# Designing a minibinder for a DDE-type integrase

The target is a DDE-type integrase/transposase/recombinase from Actinomycetota.

Target sequence, possibly a single domain of the protein: MRSHYRRPDPADRLEHVAGDVVQCDLWFPAAKIPTGLREQVAVFPVLVMVAAHSRFITAVMLPSRTTADLLTGMWLLLSQQLGAVPRRLLWDNEAGIGRRGHLAAGLAQFCGTLATRLVQARPFDPETKGVVERANDYLETSFLPGRTFTSGQDFSGQLQHWLTRANQRTVRSLNARPVDLLPVDQAAMLALPPVAPVTGWDVSTRLPRDYYVRLDGNDYSVEPAVKSKAGSAD

Starting minibinder sequence: RTKEEFIEAVVEILRKHPSWFGPREVRAWRSWMEHLAEKFSLSELVDIVSEQIKNMYDFDDDEGKEILRELEEVFRAF

Predicted starting complex, target first:
């Protein structure tokens, strides 16, 4: 049990401690994403990871929600977008992560390499993942409407451009922009490990397929600001 | 047997397993199947959906194996 009332913090304290938790979830956009094969479209999970203190949103489209793809996606977002490792990764009952307190194969080693702890929210505990749930609602109501996609690469490009703008908006409850609070989160997080964790896939092999080509060739960074600023008339 | 009956049968299985499939995920699968139904015959729709959903998950624990059995029964019926 957390002793919320035992904290000596000021009255304007945020509910989430810097560097403590990244909330993770999968989002399945109701989007028509062409596969390039016989005019078929596909359903793709989007991994969403939100630093709870800063509300900084990271996301990447994955080819599946299997354990190997979830591990690959988490490593990509931690290494390329957050730049640091939170003290805890919070998931719910995601089958590819684990169920009823039993982690899927590979998760313990992954977390050990990162020096982080994976925590699964108990069923029917609605208060534990509110930040990522709001981020998923935001994606559904603000990113998807009115958009069409010509490929997985196009979906990913539009998503990353939108995320850049989303992280620059003032979050009312914080009276701050996530992009401005991210350095505070990062400073309280753990350093990236000297060696990449085992995930089951090499990111460049798994993500540059017809569904998810790497943004800008050899850089699997999902930071679209470079491409968006080049296209923006600033 | 209709494409809508197939889609509804699949969606009902997903809804029976809410710890595996959240509401947004179920909505995405429904929307996707409805879109494909506009382009493909029933037998083609069944084949495409079967392949995609089987590749999306690790169906290797007890509940996962139950889900897969339920889905296979629907795929055979249509």
């Amino acid at each position: 049990m957390r002793s919320h009332y035992r904290r000596p913090d000021p009255a304007d304290r945020l509910e989430h401690v810097a560097g403590d938790v990244v909330q993770c979830d999968l989002w399945f956009p109701a989007a028509k994403i062409p596969t390039g094969l016989r005019e078929q479209v596909a359903v793709f999970p989007v991994l969403v990871m939100v630093a709870a203190h800063s509300r900084f949103i990271t996301a990447v489209m994955l080819p599946s929600r299997t354990t190997a793809d979830l591990l690959t996606g988490m490593w990509l977002l931690l290494s390329q977008q957050l730049g640091a490792v939170p003290r805890r990764l919070l998931w719910d009952n995601e089958a590819g992560i684990g169920r009823r307190g039993h982690l899927a194969a590979g998760l313990a080693q992954f977390c050990g390499t990162l020096a982080t702890r994976l925590v699964q929210a108990r069923p029917f505990d609605p208060e534990t993942k509110g930040v990522v749930e709001r981020a998923n609602d935001y994606l559904e109501t603000s990113f998807l409407p009115g958009r069409t996609f010509t490929s997985g690469q196009d979906f990913s490009g539009q998503l990353q451009h939108w995320l850049t703008r989303a992280n620059q908006r003032t979050v009312r409850s914080l009276n701050a922009r996530p992009v401005d609070l991210l350095p505070v989160d990062q400073a309280a997080m753990l350093a990236l490990p000297p060696v990449a964790p085992v995930t089951g896939w090499d990111v460049s092999t798994r993500l540059p397929r017809d569904y998810y080509v790497r943004l800008d060739g050899n850089d699997y960074s999902v930071e679209p600001a470079v491409k968006s600023k080049a296209g923006s008339a600033d | 047997r209709t494409k809508e009956e197939f889609i509804e049968a699949v969606v009902e299985i997903l809804r029976k397993h809410p710890s595996w499939f959240g509401p947004r995920e179920v909505r995405a699968w429904r929307s996707w199947m409805e879109h494909l139904a506009e382009k493909f015959s029933l037998s083609e729709l069944v084949d495409i959906v079967s392949e995609q959903i089987k590749n999306m998950y690790d169906f290797d624990d007890d509940e996962g194996k139950e889900i897969l059995r339920e889905l296979e029964e629907v795929f055979r019926a249509f």

All structures and outcomes here come from computational prediction, and none has been measured.

1. What happens when the binder takes R24Q, H35Q and M56L together? The variant ranks worse, so the starting sequence remains the working design. Originally, binder R24 forms a salt bridge with target D137, and binder H35 rests against target K32 and V41. Binder M56 nestles against target P45, S64 and R65, sharing a backbone hydrogen bond with R65. The model cannot place the variant reliably, and any of the three substitutions could be responsible.

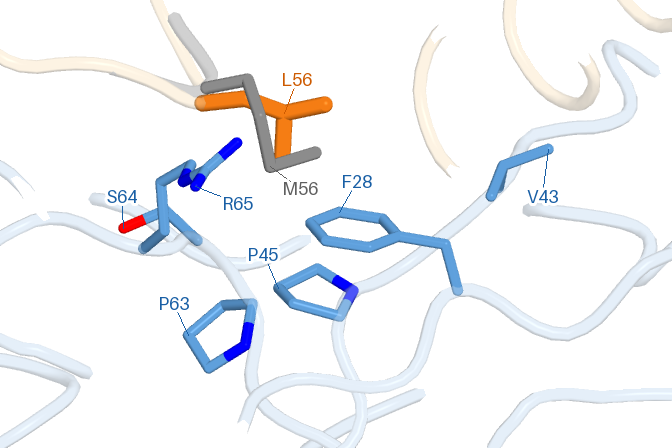
M56L near target P45, S64 and R65, with the old side chain in gray, the new one in orange and target residues in blue. Only one of the repeated predictions is pictured each time, with dashes for its possible hydrogen bonds; the discussion ignores those that don't recur across predictions.

2. How do E25N and D61E fare as a pair? They are predicted to destabilize the complex. Binder E25, on helix 2, touches target F28 and forms a salt bridge with target R65, while binder D61 pairs with target R99 from a loop. Asparagine removes the first charge, and glutamate moves the second farther from the backbone. Either could upset a pairing, but the variant's position is too uncertain to tell.

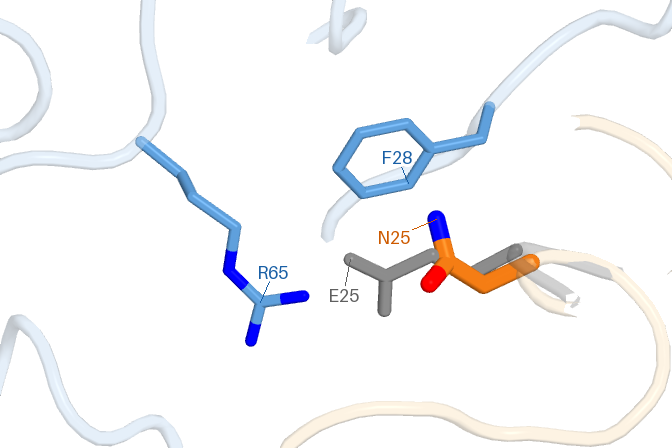
E25N beside target F28 and R65, with the variant laid onto the working design's pose.

3. What does E25Y do alone? It is expected to hurt. Tyrosine could in principle stack against target F28, but it lacks the negative charge that pairs with target R65. No dependable bound arrangement emerges, and a reasonable inference is that the salt bridge matters more here than extra aromatic surface.

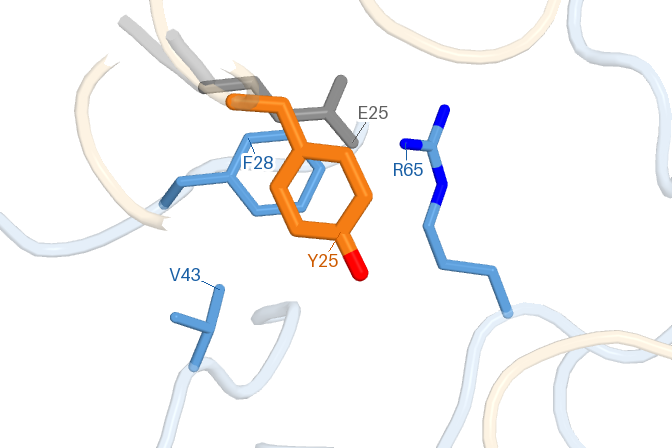
E25Y with target F28, V43 and R65.

4. What comes of combining L36M with M56L? The result is a predicted loss. Binder L36, on helix 2, only grazes target V41, whereas binder M56, on helix 3, fits against target P45, S64 and R65. Branched leucine may follow that surface less well than flexible methionine. However, the new contacts are uncertain, and M56L again has a companion that could share the blame.

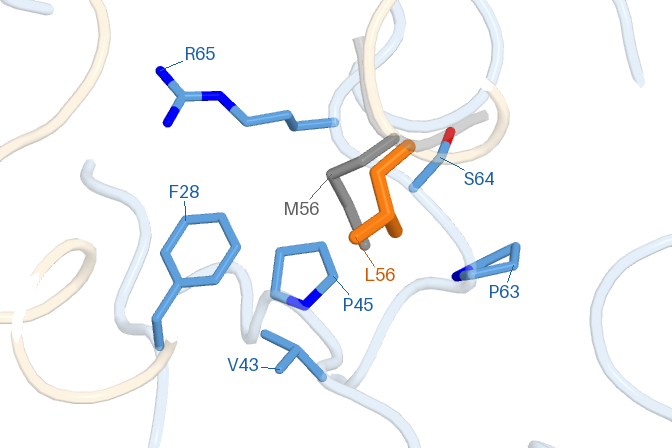
M56L near target P45, S64 and R65, with the variant superimposed on the working design's pose.

5. How does the binder respond to L36F? By the model, it is less likely to bind. The leucine makes only marginal contact with target V41, and the phenylalanine variant has no clear placement. A rigid ring may fit poorly here or disturb the binder's own helices, though the contacts do not settle this.

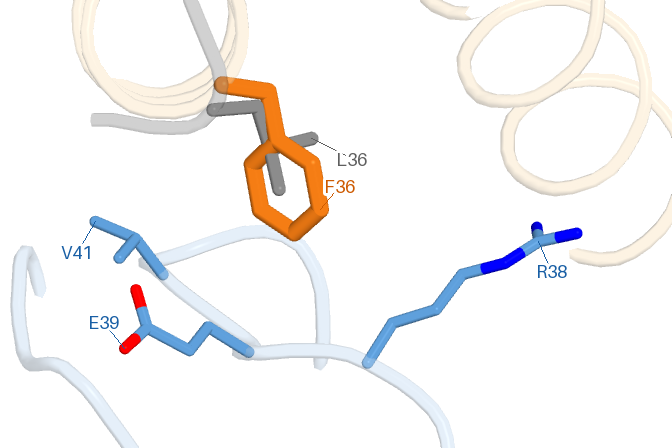
L36F alongside target R38, E39 and V41.

6. What is the effect of R27Y? The ranking is about the same, and the working design keeps its arginine. Neither side chain at this helix 2 position holds a consistent contact with the target, which may be why trading a charge for a ring matters little in this design.

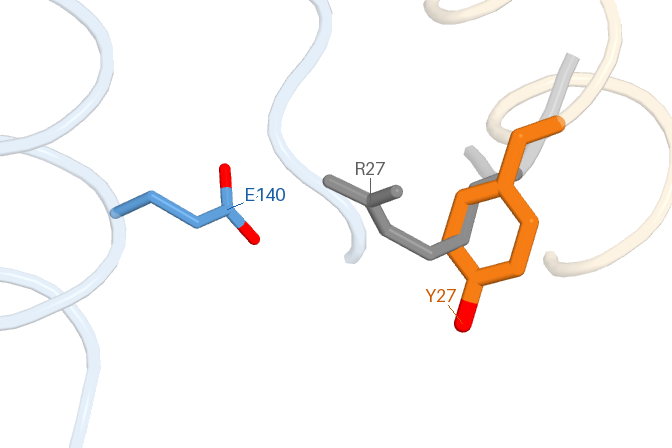
R27Y with target E140.

7. Where do W20F and E51K take the design? They bring a large predicted gain, and this variant becomes the working design. In a binder loop, F20 keeps the tryptophan's contacts with target A95 and R99, though its backbone hydrogen bond to target R65 is absent here. Binder position 51, on helix 3, has no lasting target contact with either charge. Elsewhere, binder K39 gains a salt bridge with target E39, and binder D58 adds a hydrogen bond to target T67. The smaller ring or the charge reversal may help the binder seat itself, but their effects cannot be separated.

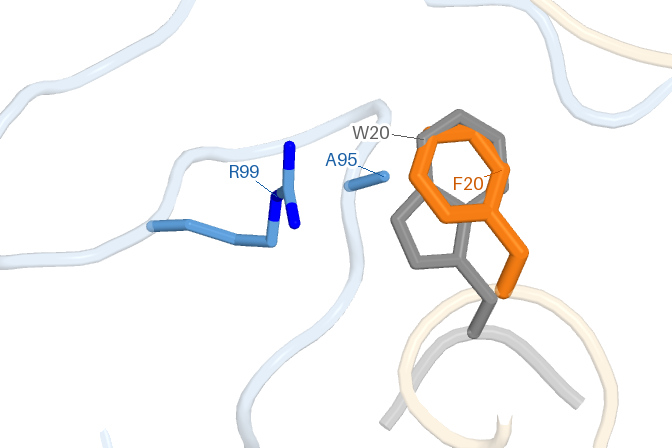
W20F beside target A95 and R99.

8. What do S31F, D47K and Q52H do together? They leave the ranking essentially unchanged and are not carried forward. Binder F31 trades serine's hydrogen bond to target K32 for packing against target A30, A31 and K32. Binder H52 keeps glutamine's hydrogen bond to the target V43 backbone and also meets target A42 and F44. Binder position 47 has no regular partner before or after. Other contacts appear, including a salt bridge from binder R27 to target E140, but binder K39 and F40 stop resting against target E39. The gains and losses may cancel.

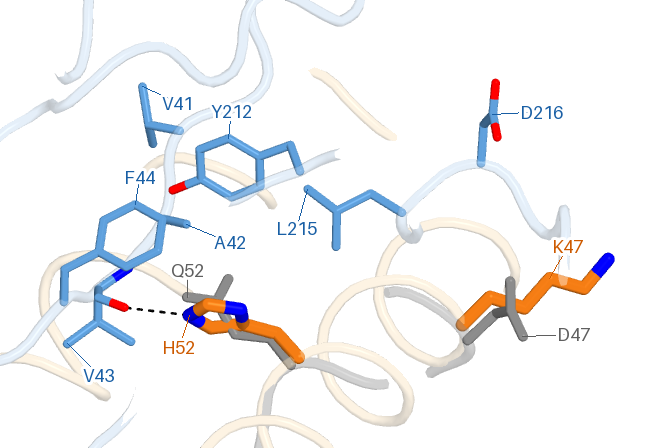
Q52H and D47K with target residues including A42, V43, F44 and D216.

9. How does R24W perform by itself? It ranks worse than the working design. On binder helix 2, arginine's salt bridge with target D137 gives way to a tryptophan lying against target E140. With the rest of this sequence unchanged, the ring's contact apparently does not repay the loss of a charge pair on this acidic patch.

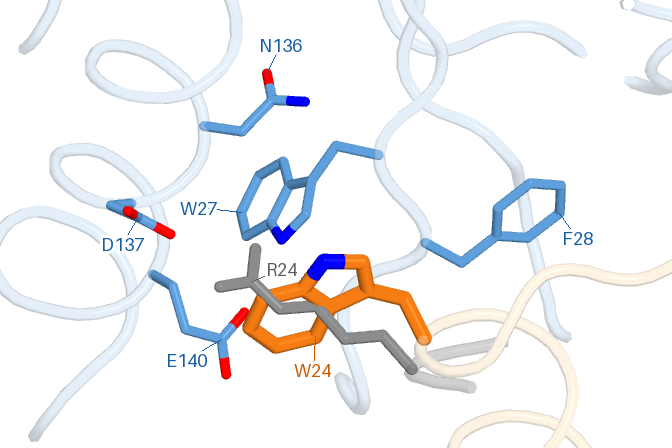
R24W near target F28, D137 and E140.

10. What follows from S19A, A28L and N55Y? The trio is predicted to destabilize the complex severely. Binder A28, on helix 2, sits against target F28 and A30. Binder S19 only brushes target N93, A95 and R99, as binder N55 does target S64 and T66. Larger side chains at 28 or 55 could crowd the interface, but without a trustworthy placement the cause stays open.

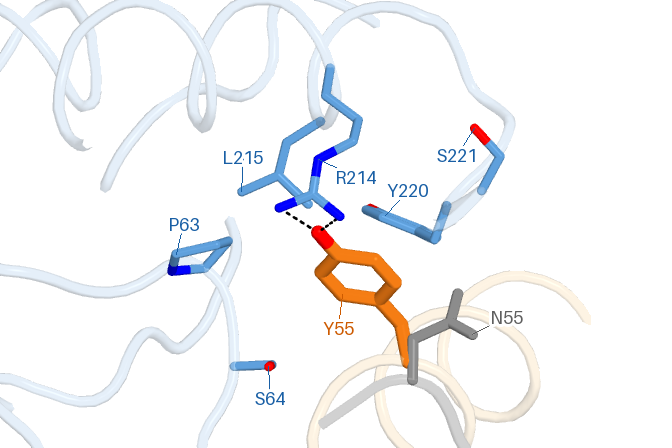
N55Y with target residues including P63, S64 and Y220.

11. What about N55R as a single substitution? This is a predicted loss. From binder helix 3, asparagine and arginine both just skim target S64 and T66, so the contacts do not explain the result.

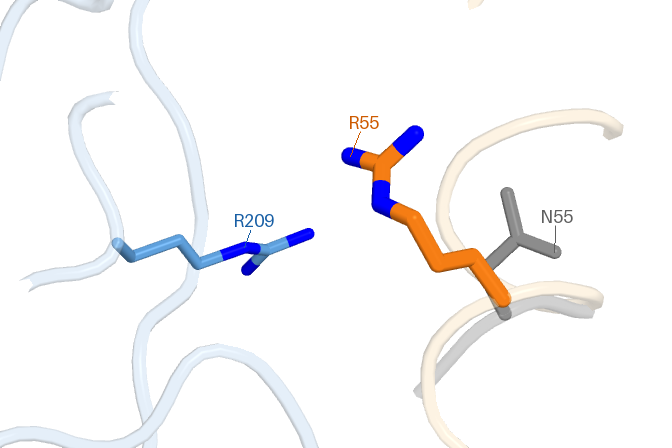
N55R with target R209.

12. How does the pair L36V and Y57H compare? The model makes it less likely to bind. The shorter valine loses leucine's faint contact with target V41, while the histidine, in a binder loop, still leans on target R65. Binder F20 regains its backbone hydrogen bond to that arginine, but packing is lost between binder E25 and target R65, and between binder K39 and F40 and target E39. These scattered losses suggest a looser fit, though neither substitution can be singled out.

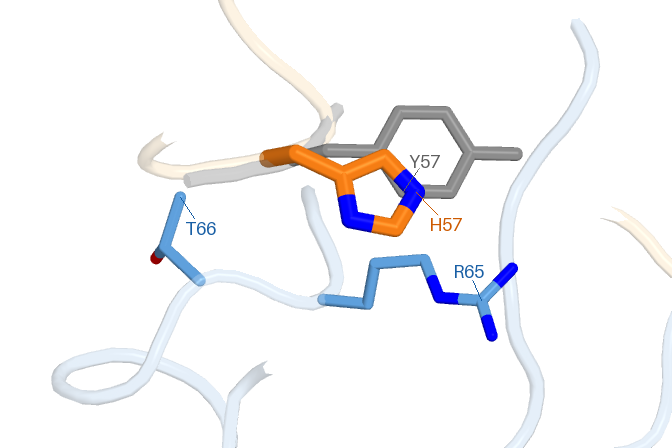
Y57H beside target R65 and T66.

13. What happens with E25I and Y57W? The variant ranks far worse. Both original binder residues touch target R65, and E25 also supplies its salt bridge. Isoleucine cannot pair with a charge, and tryptophan adds bulk next to the same arginine. The bound arrangement becomes uncertain, plausibly because two partners of one target residue change at once.

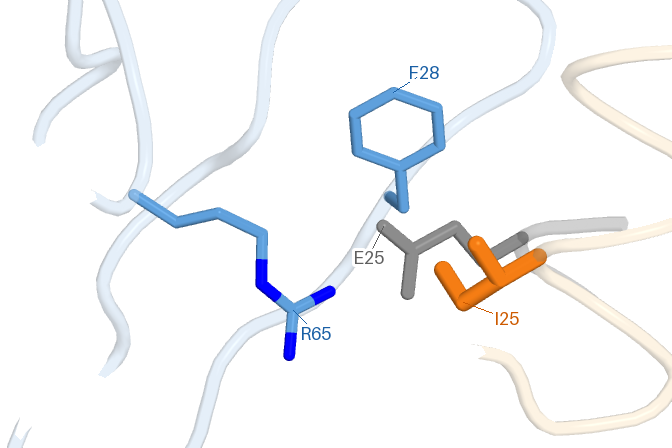
E25I near target F28 and R65, with the variant overlaid on the working design's pose.

14. How do E25R, K39R and D58N play out? They are expected to hurt badly, and the model finds no convincing placement. E25R puts a positive charge where the binder meets the positive target R65, making repulsion a likely contributor. K39R preserves the charge that pairs with target E39, while D58N neutralizes a binder loop residue that touches target T66 and hydrogen bonds to target T67. Either could add to the cost.

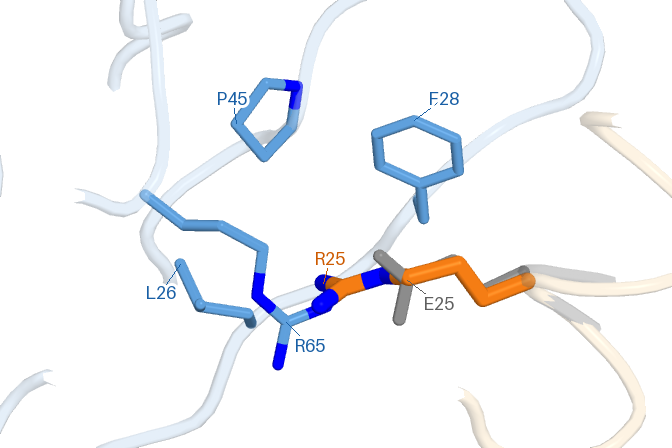
E25R among target L26, F28, P45 and R65, with the variant laid onto the working design's pose.

15. What does Q52H do on its own? It is predicted to stabilize the complex and joins the working design. From binder helix 3, histidine preserves glutamine's hydrogen bond to the target V43 backbone and adds contact with target F44. A ring that can both hydrogen bond and pack seems to suit this mix of exposed backbone and nonpolar side chains. Binder E25 loses its packing against target R65 but retains the salt bridge. The result suggests that the accompanying substitutions in variant 8 offset this benefit.

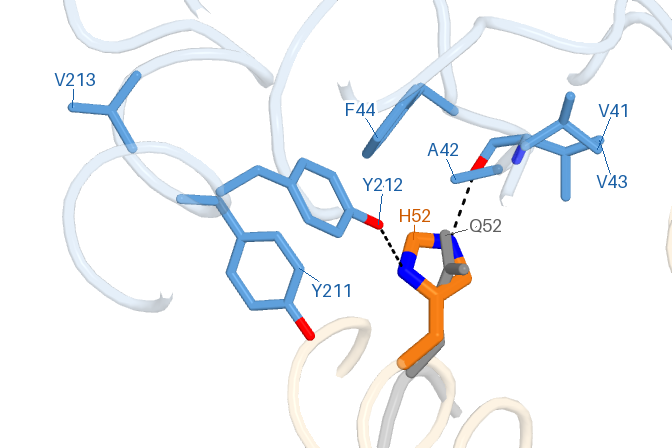
Q52H alongside target V41, A42, V43 and F44.

16. Where do R24E, E25M and S31R lead? They produce a large predicted loss. In the working design, binder R24 pairs with target D137 and E140, binder E25 pairs with target R65, and binder S31 hydrogen bonds to target K32. The substitutions set an acid beside acids, remove the arginine's charged partner and bring a positive charge toward a lysine. Mismatched charge is a plausible explanation, although the variant's own contacts cannot be established.

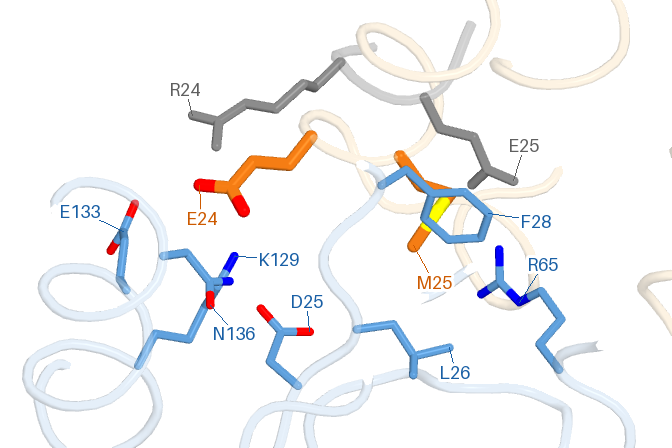
E25M and R24E with target residues including F28, R65 and E133.

17. What is the combined effect of R24W, S31F and W32E? The variant ranks better and becomes the working design. Binder W24 gives up arginine's salt bridges to lie against target E140, and binder F31 replaces serine's hydrogen bond with packing across target A30, A31, K32 and V43. Binder W32 covers target V41 through V43 and hydrogen bonds to the V41 backbone, whereas its replacement E32 touches target A42 and bonds to the V43 backbone. Binder H52 loses its own bond there, along with its contact with target F44. Meanwhile, binder R27 gains a salt bridge with target E140 and a hydrogen bond to the target F28 backbone, and binder E25 again rests against target R65. Since R24W alone ranks worse in variant 9, these helix 2 substitutions probably depend on their context, with R27 perhaps taking over the charge pairing.

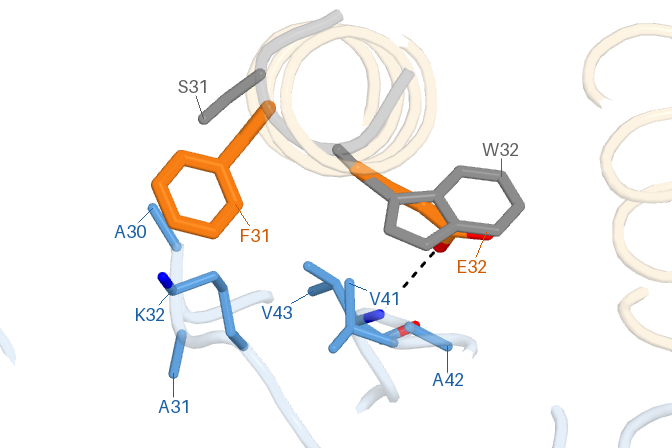
W32E and S31F with target A30, A31, K32, V41, A42 and V43.

The best design overall is variant 17, which carries W20F, R24W, S31F, W32E, E51K and Q52H. It ranks far better than the start, and its interface is predicted with confidence.

Final sequence: RTKEEFIEAVVEILRKHPSFFGPWEVRAWRFEMEHLAEKFSLSELVDIVSKHIKNMYDFDDDEGKEILRELEEVFRAF

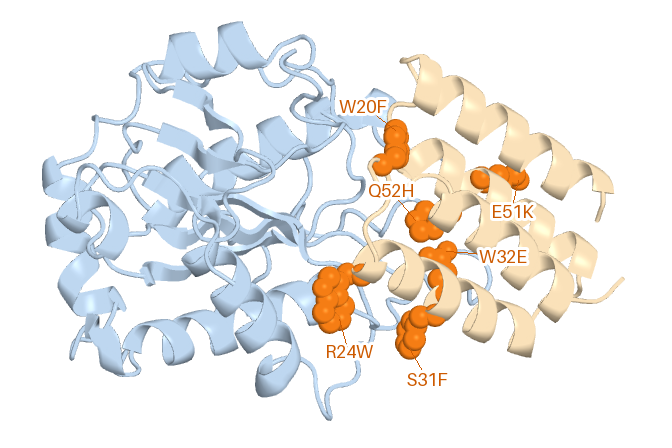
The whole final complex, with the target in pale blue, the binder in pale orange and side chains that differ from the start as orange spheres.

The predictions favor a binder that surrounds target R65. That means glutamate at binder position 25 for the salt bridge, with methionine at 56 and tyrosine at 57 packed alongside. Every variant that replaces E25 ranks worse, although only E25Y tests the position alone. In the modelled complex, binder D58 also hydrogen bonds to target T67, the binder acids D61 and E63 pair with target R99, and binder F20 lies against target A95. That phenylalanine is favored in combination with lysine at 51.

Along target residues 28 to 32 and 39 to 43, the predictions favor close packing plus hydrogen bonds to exposed backbone. The binder supplies rings at 31, 35, 40 and 52, leucine at 36, a small alanine at 28 and a hydrogen-bonding side chain at 32. The acidic patch at target D137 and E140 appears to want an arginine, from binder position 24 or 27. Binder W24, F31 and E32 are supported only as a set.

The predictions argue against removing or reversing the charge at binder position 25, facing target charges with like charges, and putting phenylalanine at 36 or arginine at 55. Those last two substitutions show that even a position with little target contact can carry a predicted cost when changed.